Scientist: How does a binder grip a surface where greasy methionines lie among charged side chains, beside a strand whose backbone offers hydrogen bonds? That is the problem posed by this ABM domain-containing protein from Pseudoteredinibacter.

The target sequence is: MQNSVIELVTFRCKDGVSQDAMTKTANAMEAFLHSQNGFIYRSLSRDEDDVWHDIIYWQTQEAAKQAGENFMRDAQCQDMMAHIDPKSVRMRHMQACSEIISCES

The starting nanobody is: QVQLVESGGGLVQAGGSLRLSCAASGSLSWILSMGWYRQAPGKQRELVAVIEISGETEYADSVEGRSTISSDNAKNTVYLQLSSLKPEDTAVYYCNAPALRYDVDGGTKDYWGQGTQVTVSS

A model of the two together, with the target as the first chain:
């Protein structure tokens, strides 16, 4: 069993976009993410420099790639993307070398 | 290599119309705007029109009122409808998108199509 593949995207929002507006559009992606094969977990956070960090765990690199293609055509994902400064986006993928999760349910 | 594919160029008489299209490759991601630029011989490449994923548009003064940019976001495709064409509109038209390749670490880059020739005869 292989560990997760982590997708990290960082970005800044366009001027005038509130945290609530970004958060609402990010939450609206829930159905899209659940529909993607290999989706495990997603968090979206904002640091003290107003850089947003979208972190998604996928079962495989192939799952992340397929979701990335589907993401570009999904209406809810497009609503979130409309808040983002295109020149600020950076992305990377990492193979998790160690994963520890809570066993509580 | 070429991640944007243009079509629709050609020869047209003055006063005529053309519709250009540009489709983005599936390997590009985070395409938040797409646009058209043009370059006439001996001139610098200049903006024609841009459309953002939100639907918001911008037009150069030289084509405002004679052009319409639109998108099919489900297909990552944009269209430029040019009408009332003048010989001055003769140029190579290039599609542009700032984007990522989703399988390559890094930031956004400007991607350009190969260009499509538009020639307007008098």
């Amino acid at each position: 069993m292989q560990n997760s593949v982590i997708e990290l995207v960082t970005f800044r929002c366009k001027d005038g976009v509130s945290q609530d507006a970004m958060t609402k559009t990010a939450n609206a992606m829930e159905a899209f993410l659940h529909s993607q094969n290999g989706f495990i977990y997603r968090s979206l956070s904002r640091d003290e420099d107003d850089v947003w960090h979208d972190i998604i765990y996928w079962q495989t690199q192939e799952a992340a790639k397929q979701a990335g293609e589907n993401f570009m055509r999904d209406a809810q994902c497009q609503d979130m993307m409309a808040h983002i400064d295109p020149k600020s986006v950076r992305m990377r993928h990492m193979q998790a070398c160690s994963e520890i999760i809570s066993c509580e349910s | 290599q070429v991640q944007l594919v243009e079509s629709g160029g050609g020869l047209v008489q003055a006063g005529g119309s053309l519709r250009l299209s540009c489709a983005a490759s599936g390997s590009l991601s985070w395409i938040l705007s797409m646009g058209w630029y043009r370059q006439a011989p001996g001139k610098q490449r200049e903006l024609v029109a841009v459309i953002e994923i939100s639907g918001e548009t911008e037009y150069a003064d030289s084509v405002e009122g004679r052009s319409t940019i639109s998108s099919d976001n489900a297909k990552n495709t944009v269209y430029l409808q040019l009408s009332s064409l003048k010989p001055e509109d003769t140029a190579v038209y290039y599609c542009n998108a700032p984007a990522l390749r989703y399988d390559v670490d890094g930031g956004t880059k400007d991607y350009w199509g190969q260009g499509t020739q538009v020639t307007v005869s008098s």

Colleague: All the structures and binding outcomes we discuss are computer predictions, not measurements. Numbering runs sequentially along each chain, not by an antibody scheme, and mutations are always in the binder.

At the start, the binder's CDR1 puts W30 against target V9, F71, M81, I84 and V89. In CDR2, E52 forms a salt bridge with target K14. CDR3 follows the target's strand, with G106 and T108 making backbone hydrogen bonds to target M91 and V89.

Scientist: What does the first round, S54F+P98A, do?

Colleague: It scores below the starting design, which remains the running best. In CDR2, S54 only grazes target A82, whereas phenylalanine covers Q78, M81 and A82. In CDR3, alanine gives up proline's faint contact with target P86. Binder W30 also gains target M72 but loses V9 and I84, so the new ring may come at CDR1's expense.

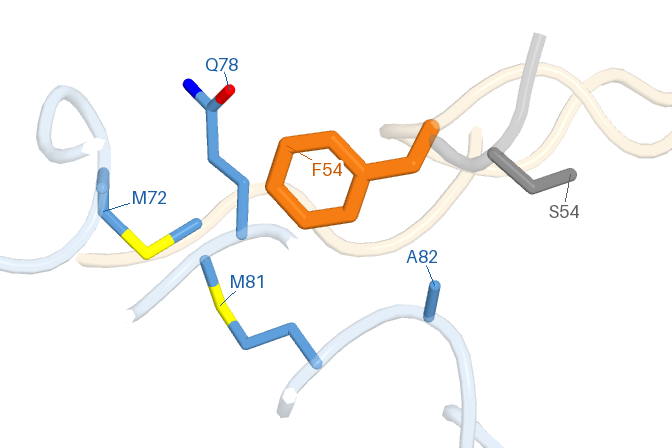
S54F is shown near target M72, Q78, M81 and A82, with the old side chain gray, the new one orange and target residues blue. Here and below, any dashes link polar atoms that lie close in one sampled model; the text counts only contacts that most of the models share.

Scientist: And L28G+W30L, in CDR1?

Colleague: That scores above the start and becomes the running best. L28 has no lasting target contact, while glycine brushes K65 and E69. Leucine 30 trades tryptophan's partners for target G68, E69, M72 and M91, and binder I53 now reaches M72 too. Smaller residues may let the loop settle differently, though neither mutation can take sole credit.

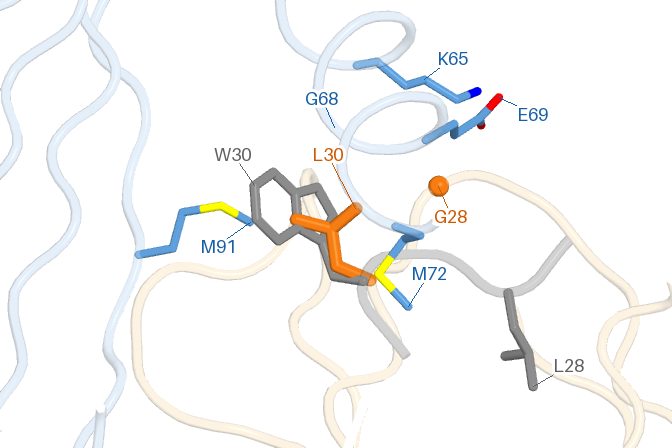
W30L and L28G appear with target K65, G68, E69, M72 and M91, the old binder overlaid on the new pose.

Scientist: How about S54G+Y102L?

Colleague: The pair scores below the running best. In CDR3, Y102 hydrogen-bonds to the backbone of target A64 and lies against A64, K65, M91 and H93. Leucine lacks that hydroxyl and contacts G68, E69 and M91 instead. Glycine 54 loosens serine's contact with target A82. Either change could be responsible.

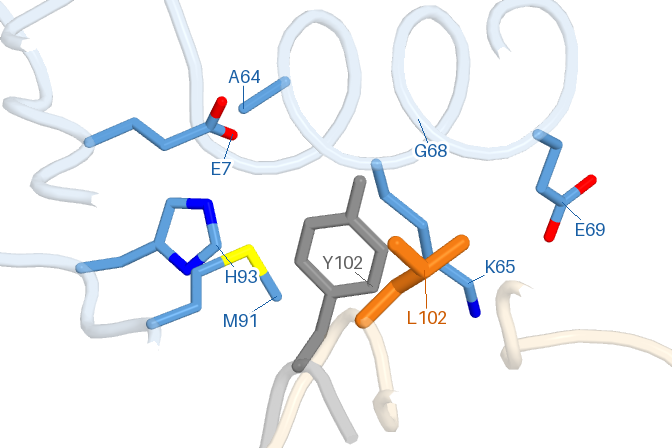
Y102L is drawn among target E7, A64, K65, G68, E69, M91 and H93.

Scientist: What comes of L30T+I31Y?

Colleague: It scores far below the running best, with no reliable placement of the binder. L30 had been nestled against target G68, E69, M72 and M91, while I31 just skimmed M72. Shorter, polar threonine may cover those methionines poorly, or tyrosine may crowd CDR1.

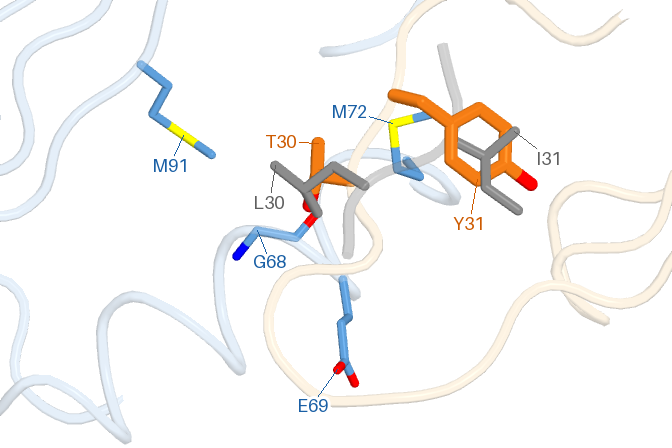
L30T and I31Y are shown with target G68, E69, M72 and M91.

Scientist: And I53Q+L100F?

Colleague: This scores far below the running best, and the binder's position is uncertain. I53 had rested on target M72 and M81, and CDR3's L100 on V89 and M91. Putting an amide at one nonpolar contact and a rigid ring at another could disturb either.

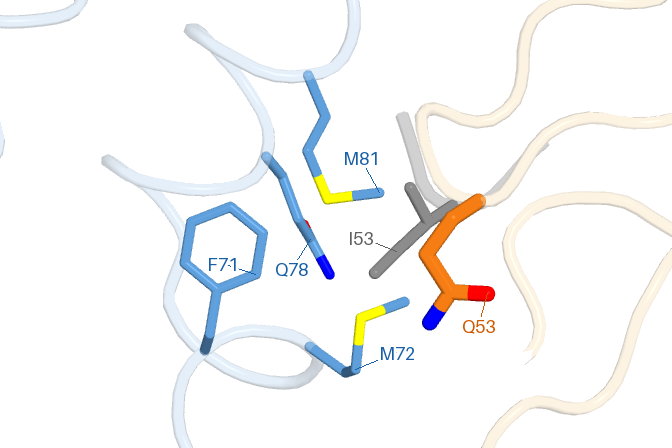
I53Q is shown beside target F71, M72, Q78 and M81.

Scientist: What about S54R+Y102R?

Colleague: The variant scores far below the running best and has no trustworthy pose. S54 had sat against target A82, and Y102 against a patch including K65 and M91. Long, positive side chains may fit badly at a site already carrying several lysines and arginines.

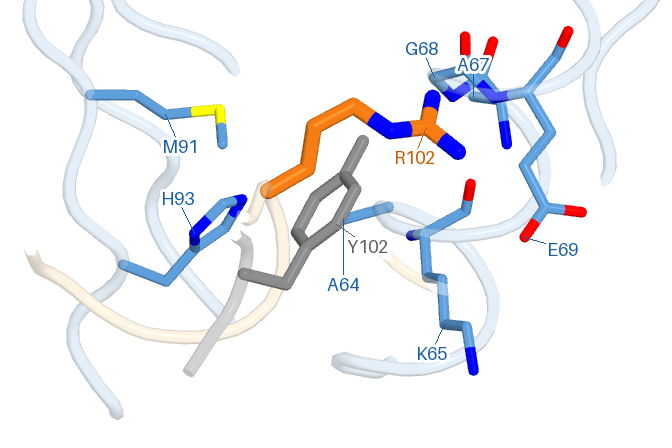
Y102R, overlaid on the earlier pose, appears with target A64, K65, A67, G68, E69, M91 and H93.

Scientist: How does V104A+G107R fare, in CDR3?

Colleague: It scores far below the running best. Alanine loses valine's light touch on target M91, and arginine only brushes R90, much as glycine did. More tellingly, binder D105 loses its packing and salt bridge with target R92. An added positive charge near the target's arginines may unsettle the loop.

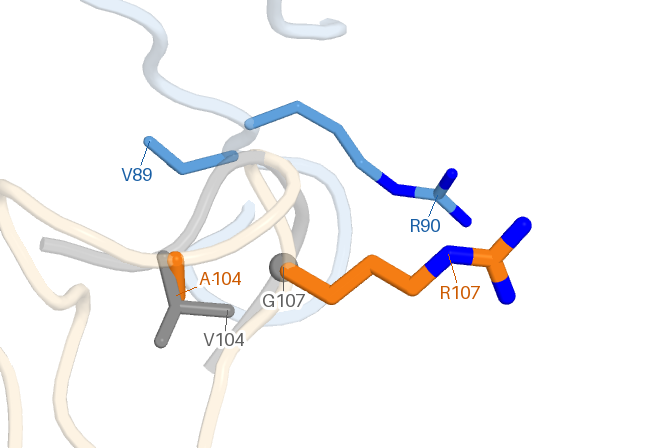
G107R and V104A are drawn with target V89 and R90.

Scientist: And I53N+D105T?

Colleague: That scores far below the running best. Asparagine keeps isoleucine's contacts with target M72 and M81, although it is more polar. Neutral threonine cannot replace D105's salt bridge and scarcely reaches target R92. The lost charge pair is a plausible cause, but it isn't isolated.

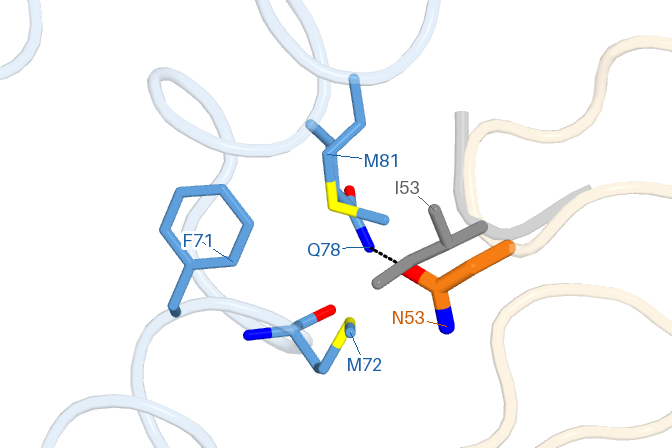
I53N appears with target F71, M72, Q78 and M81.

Scientist: What happens with I31V+G107P?

Colleague: It scores above the running best and is carried forward. Valine 31 skims target M72 just as isoleucine did. G107 only grazed target V89 and R90, but proline rests against R90. Its ring may also stiffen CDR3 in a shape that suits the strand, though valine could contribute too.

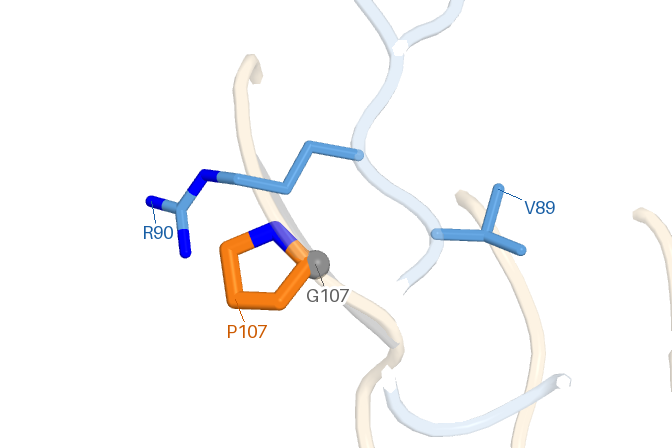
G107P is shown next to target V89 and R90.

Scientist: And S54G+Y102S?

Colleague: This scores far below the new running best, without a dependable pose. Y102 had contacted target K65, M91 and H93 and hydrogen-bonded to K65's backbone, while S54 met A82. Since S54G cost less when paired with leucine 102, albeit in an earlier design, I suspect serine is too small or polar to cover M91.

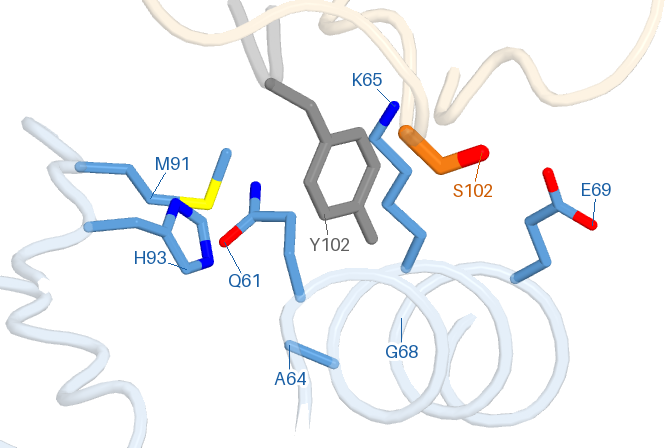
Y102S, superimposed on the earlier pose, is shown with target Q61, A64, K65, G68, E69, M91 and H93.

Scientist: What of E52Q+G106F?

Colleague: It scores far below the running best, and no clear binding arrangement emerges. E52 had paired with target K14 and leaned on P86; glutamine keeps its size but removes the charge. G106 had bonded backbone to backbone with target M91, a close approach that may leave no room for phenylalanine.

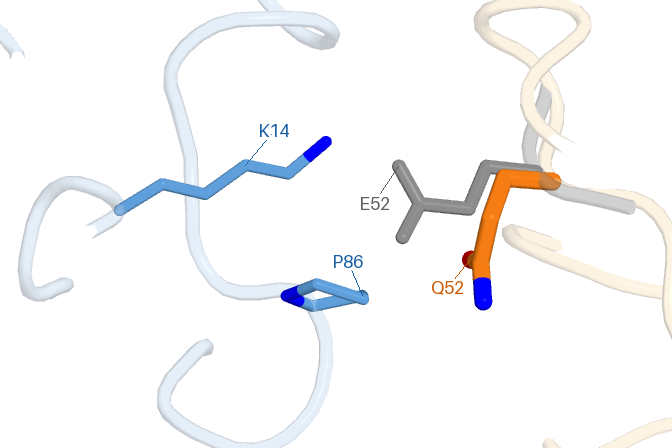
E52Q is drawn with target K14 and P86.

Scientist: Where does P107Q+T108L land?

Colleague: It scores far below the running best. Glutamine loses proline's contact with target R90. Leucine takes up R90, where T108 had lightly touched P86 and V89. The binder shifts, gaining hydrogen bonds to target M91 and H93, but its L32, L100 and Y102 lose packing against P86, M91 and K65, respectively. The new bonds apparently don't compensate.

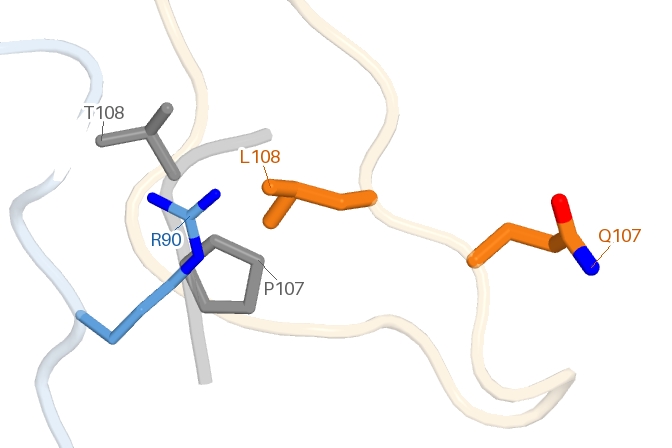
T108L and P107Q appear with target R90, the old binder superimposed on the new pose.

Scientist: And E52F+D105V?

Colleague: The pair scores far below the running best, leaving the pose unresolved. E52 and D105 had formed salt bridges with target K14 and R92. Hydrophobic replacements can form neither, which probably leaves those positive charges poorly satisfied.

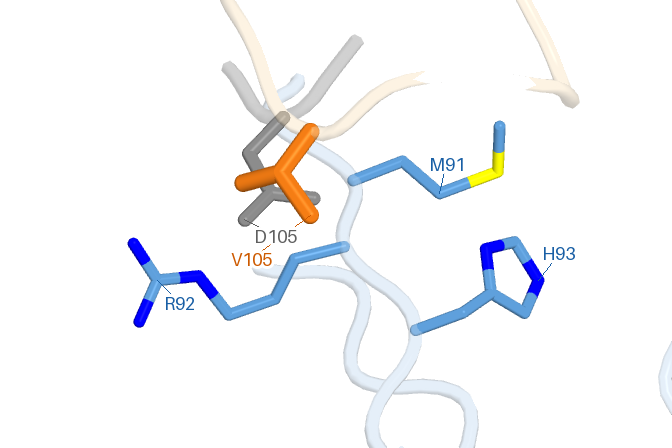
D105V, overlaid on the earlier pose, is shown with target M91, R92 and H93.

Scientist: How about L30N+T108Y?

Colleague: That scores far below the running best, with no convincing placement. L30 had covered target G68, M72 and M91, a surface probably ill suited to asparagine's amide. Tyrosine also adds considerable bulk where T108 only brushed target P86 and V89.

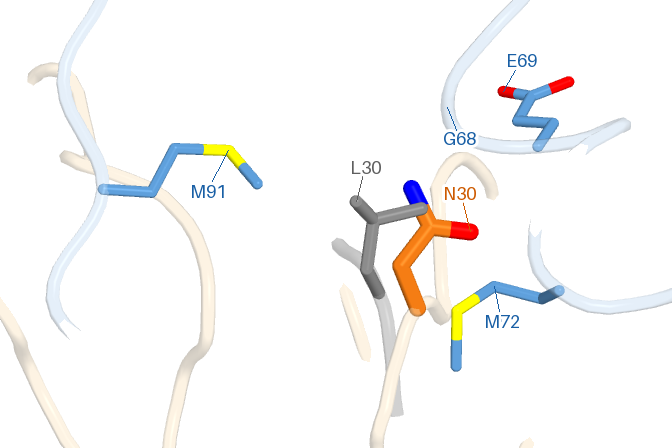
L30N is shown beside target G68, E69, M72 and M91.

Scientist: What does P98L+Y102L give?

Colleague: It scores above the running best and takes its place. P98 had no persistent contact, whereas leucine reaches target P86 and K87. Leucine 102 gives up tyrosine's hydrogen bond and sits against target G68, E69 and M91. Binder L30 leaves G68 and M91 and gains F71, L32 gains M81, and D105 bonds to H93's backbone.

Y102L scored below the running best when paired with S54G, so its partner or the surrounding design seems to matter. The added nonpolar contact at 98 may help.

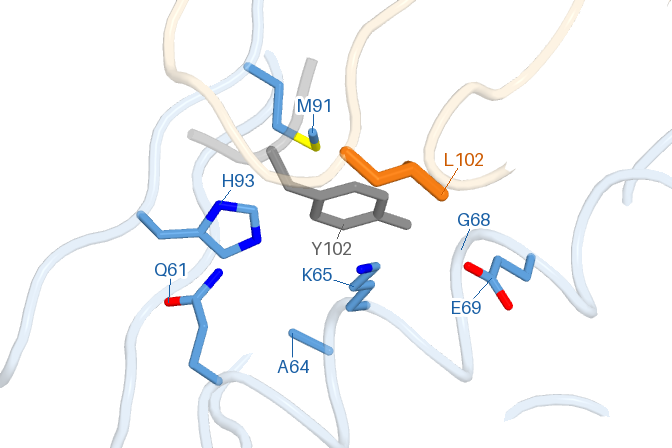
Y102L appears among target Q61, A64, K65, G68, E69, M91 and H93.

Scientist: And I53S+T108A?

Colleague: It scores about level with the running best, which stays in place. Serine keeps isoleucine's contact with target M72 but loses M81, as does binder L32. In this design T108 packs against target V89 and hydrogen-bonds to the backbones of P86 and V89; alanine retains only the V89 backbone bond. Both positions seem to tolerate small residues, and the contacts don't explain why these losses cost so little.

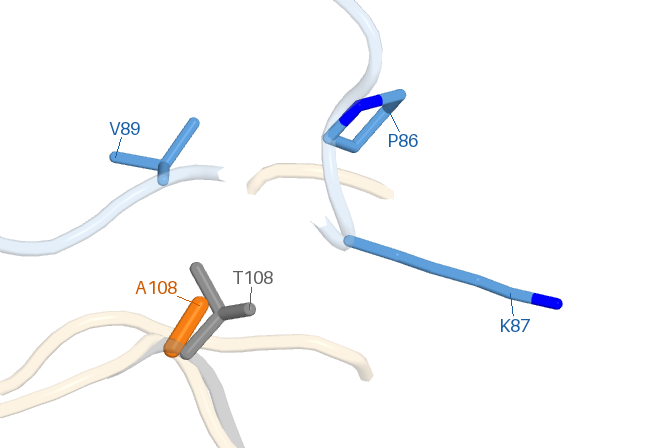
T108A is drawn with target P86, K87 and V89.

Scientist: What about L32F+D105W?

Colleague: This scores far below the running best. In CDR1, phenylalanine keeps leucine's contacts with target M81, P86 and V89 and adds I84. Tryptophan lies against target R90 and R92 but loses aspartate's salt bridge and its bond to H93. Binder E56 also loses a salt bridge to target K14. Extra packing seems a poor trade for those polar partners.

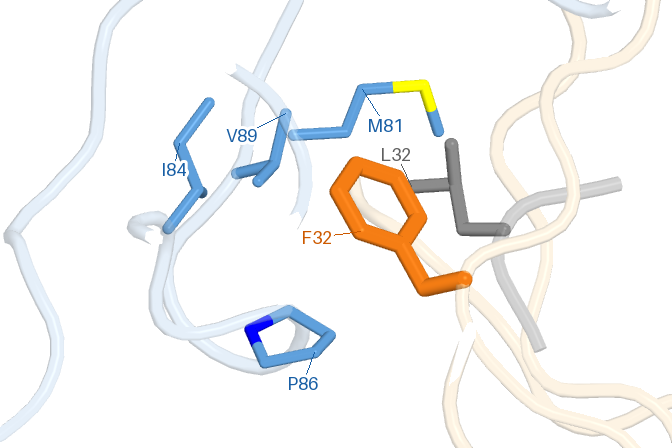
L32F is shown with target M81, I84, P86 and V89.

Scientist: And E52D+D105V?

Colleague: It scores far below the running best, and the binder finds no well-defined position. Aspartate keeps E52's charge but may be too short to reach target K14 and P86. Valine removes the carboxylate that paired with target R92, so this round cannot tell us whether aspartate 52 would work alone.

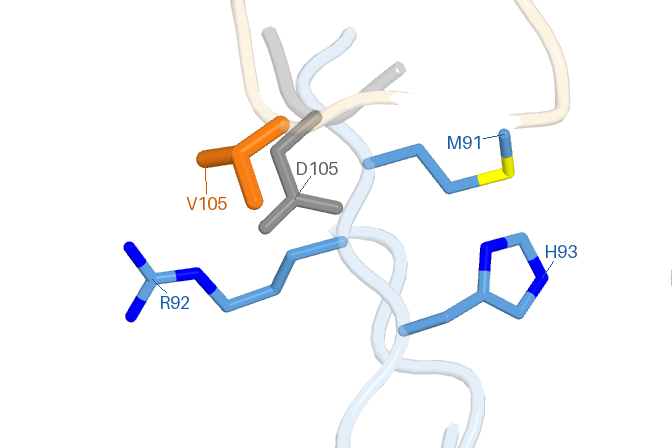
D105V, superimposed on the earlier pose, appears with target M91, R92 and H93.

Scientist: Which design is best overall?

Colleague: The one carrying L28G+W30L+I31V+P98L+Y102L+G107P. It scores far above the start, and its interface is predicted with confidence.

Its sequence is: QVQLVESGGGLVQAGGSLRLSCAASGSGSLVLSMGWYRQAPGKQRELVAVIEISGETEYADSVEGRSTISSDNAKNTVYLQLSSLKPEDTAVYYCNALALRLDVDGPTKDYWGQGTQVTVSS

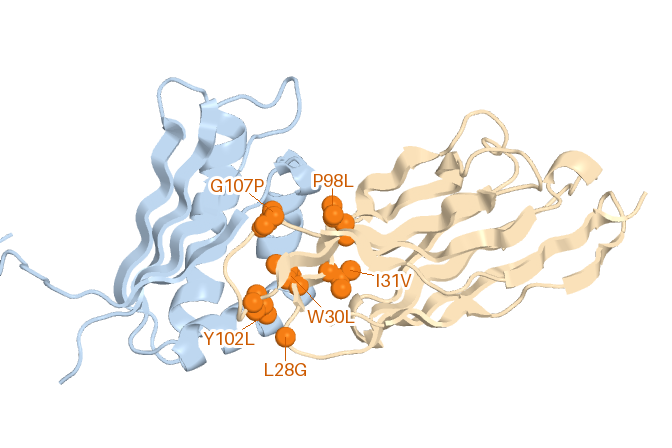
The whole final complex shows the target in pale blue, the binder in pale orange and side chains that differ from the start as orange spheres.

Scientist: So what does this target want from a binder?

Colleague: The predictions favor medium-sized nonpolar side chains across its hydrophobic patch. Binder L30 covers target F71 and M72, L32 covers M81, P86 and V89, L98 meets P86 and K87, and L100 and L102 share M91.

They also favor acids facing the positive charges: binder E52 and E56 at target K14, and D105 at R92. Along the strand, they favor binder G106 and T108 bonding to the target's backbone, with P107 against target R90. Binder I53 and T108 appear able to shrink.

Mutations came in pairs, so individual blame is tentative. Still, the predictions argue against removing the acids at binder positions 52 and 105, putting polar residues at 30, adding arginine at 54, 102 or 107, or placing bulky side chains at 54, 106 or 108.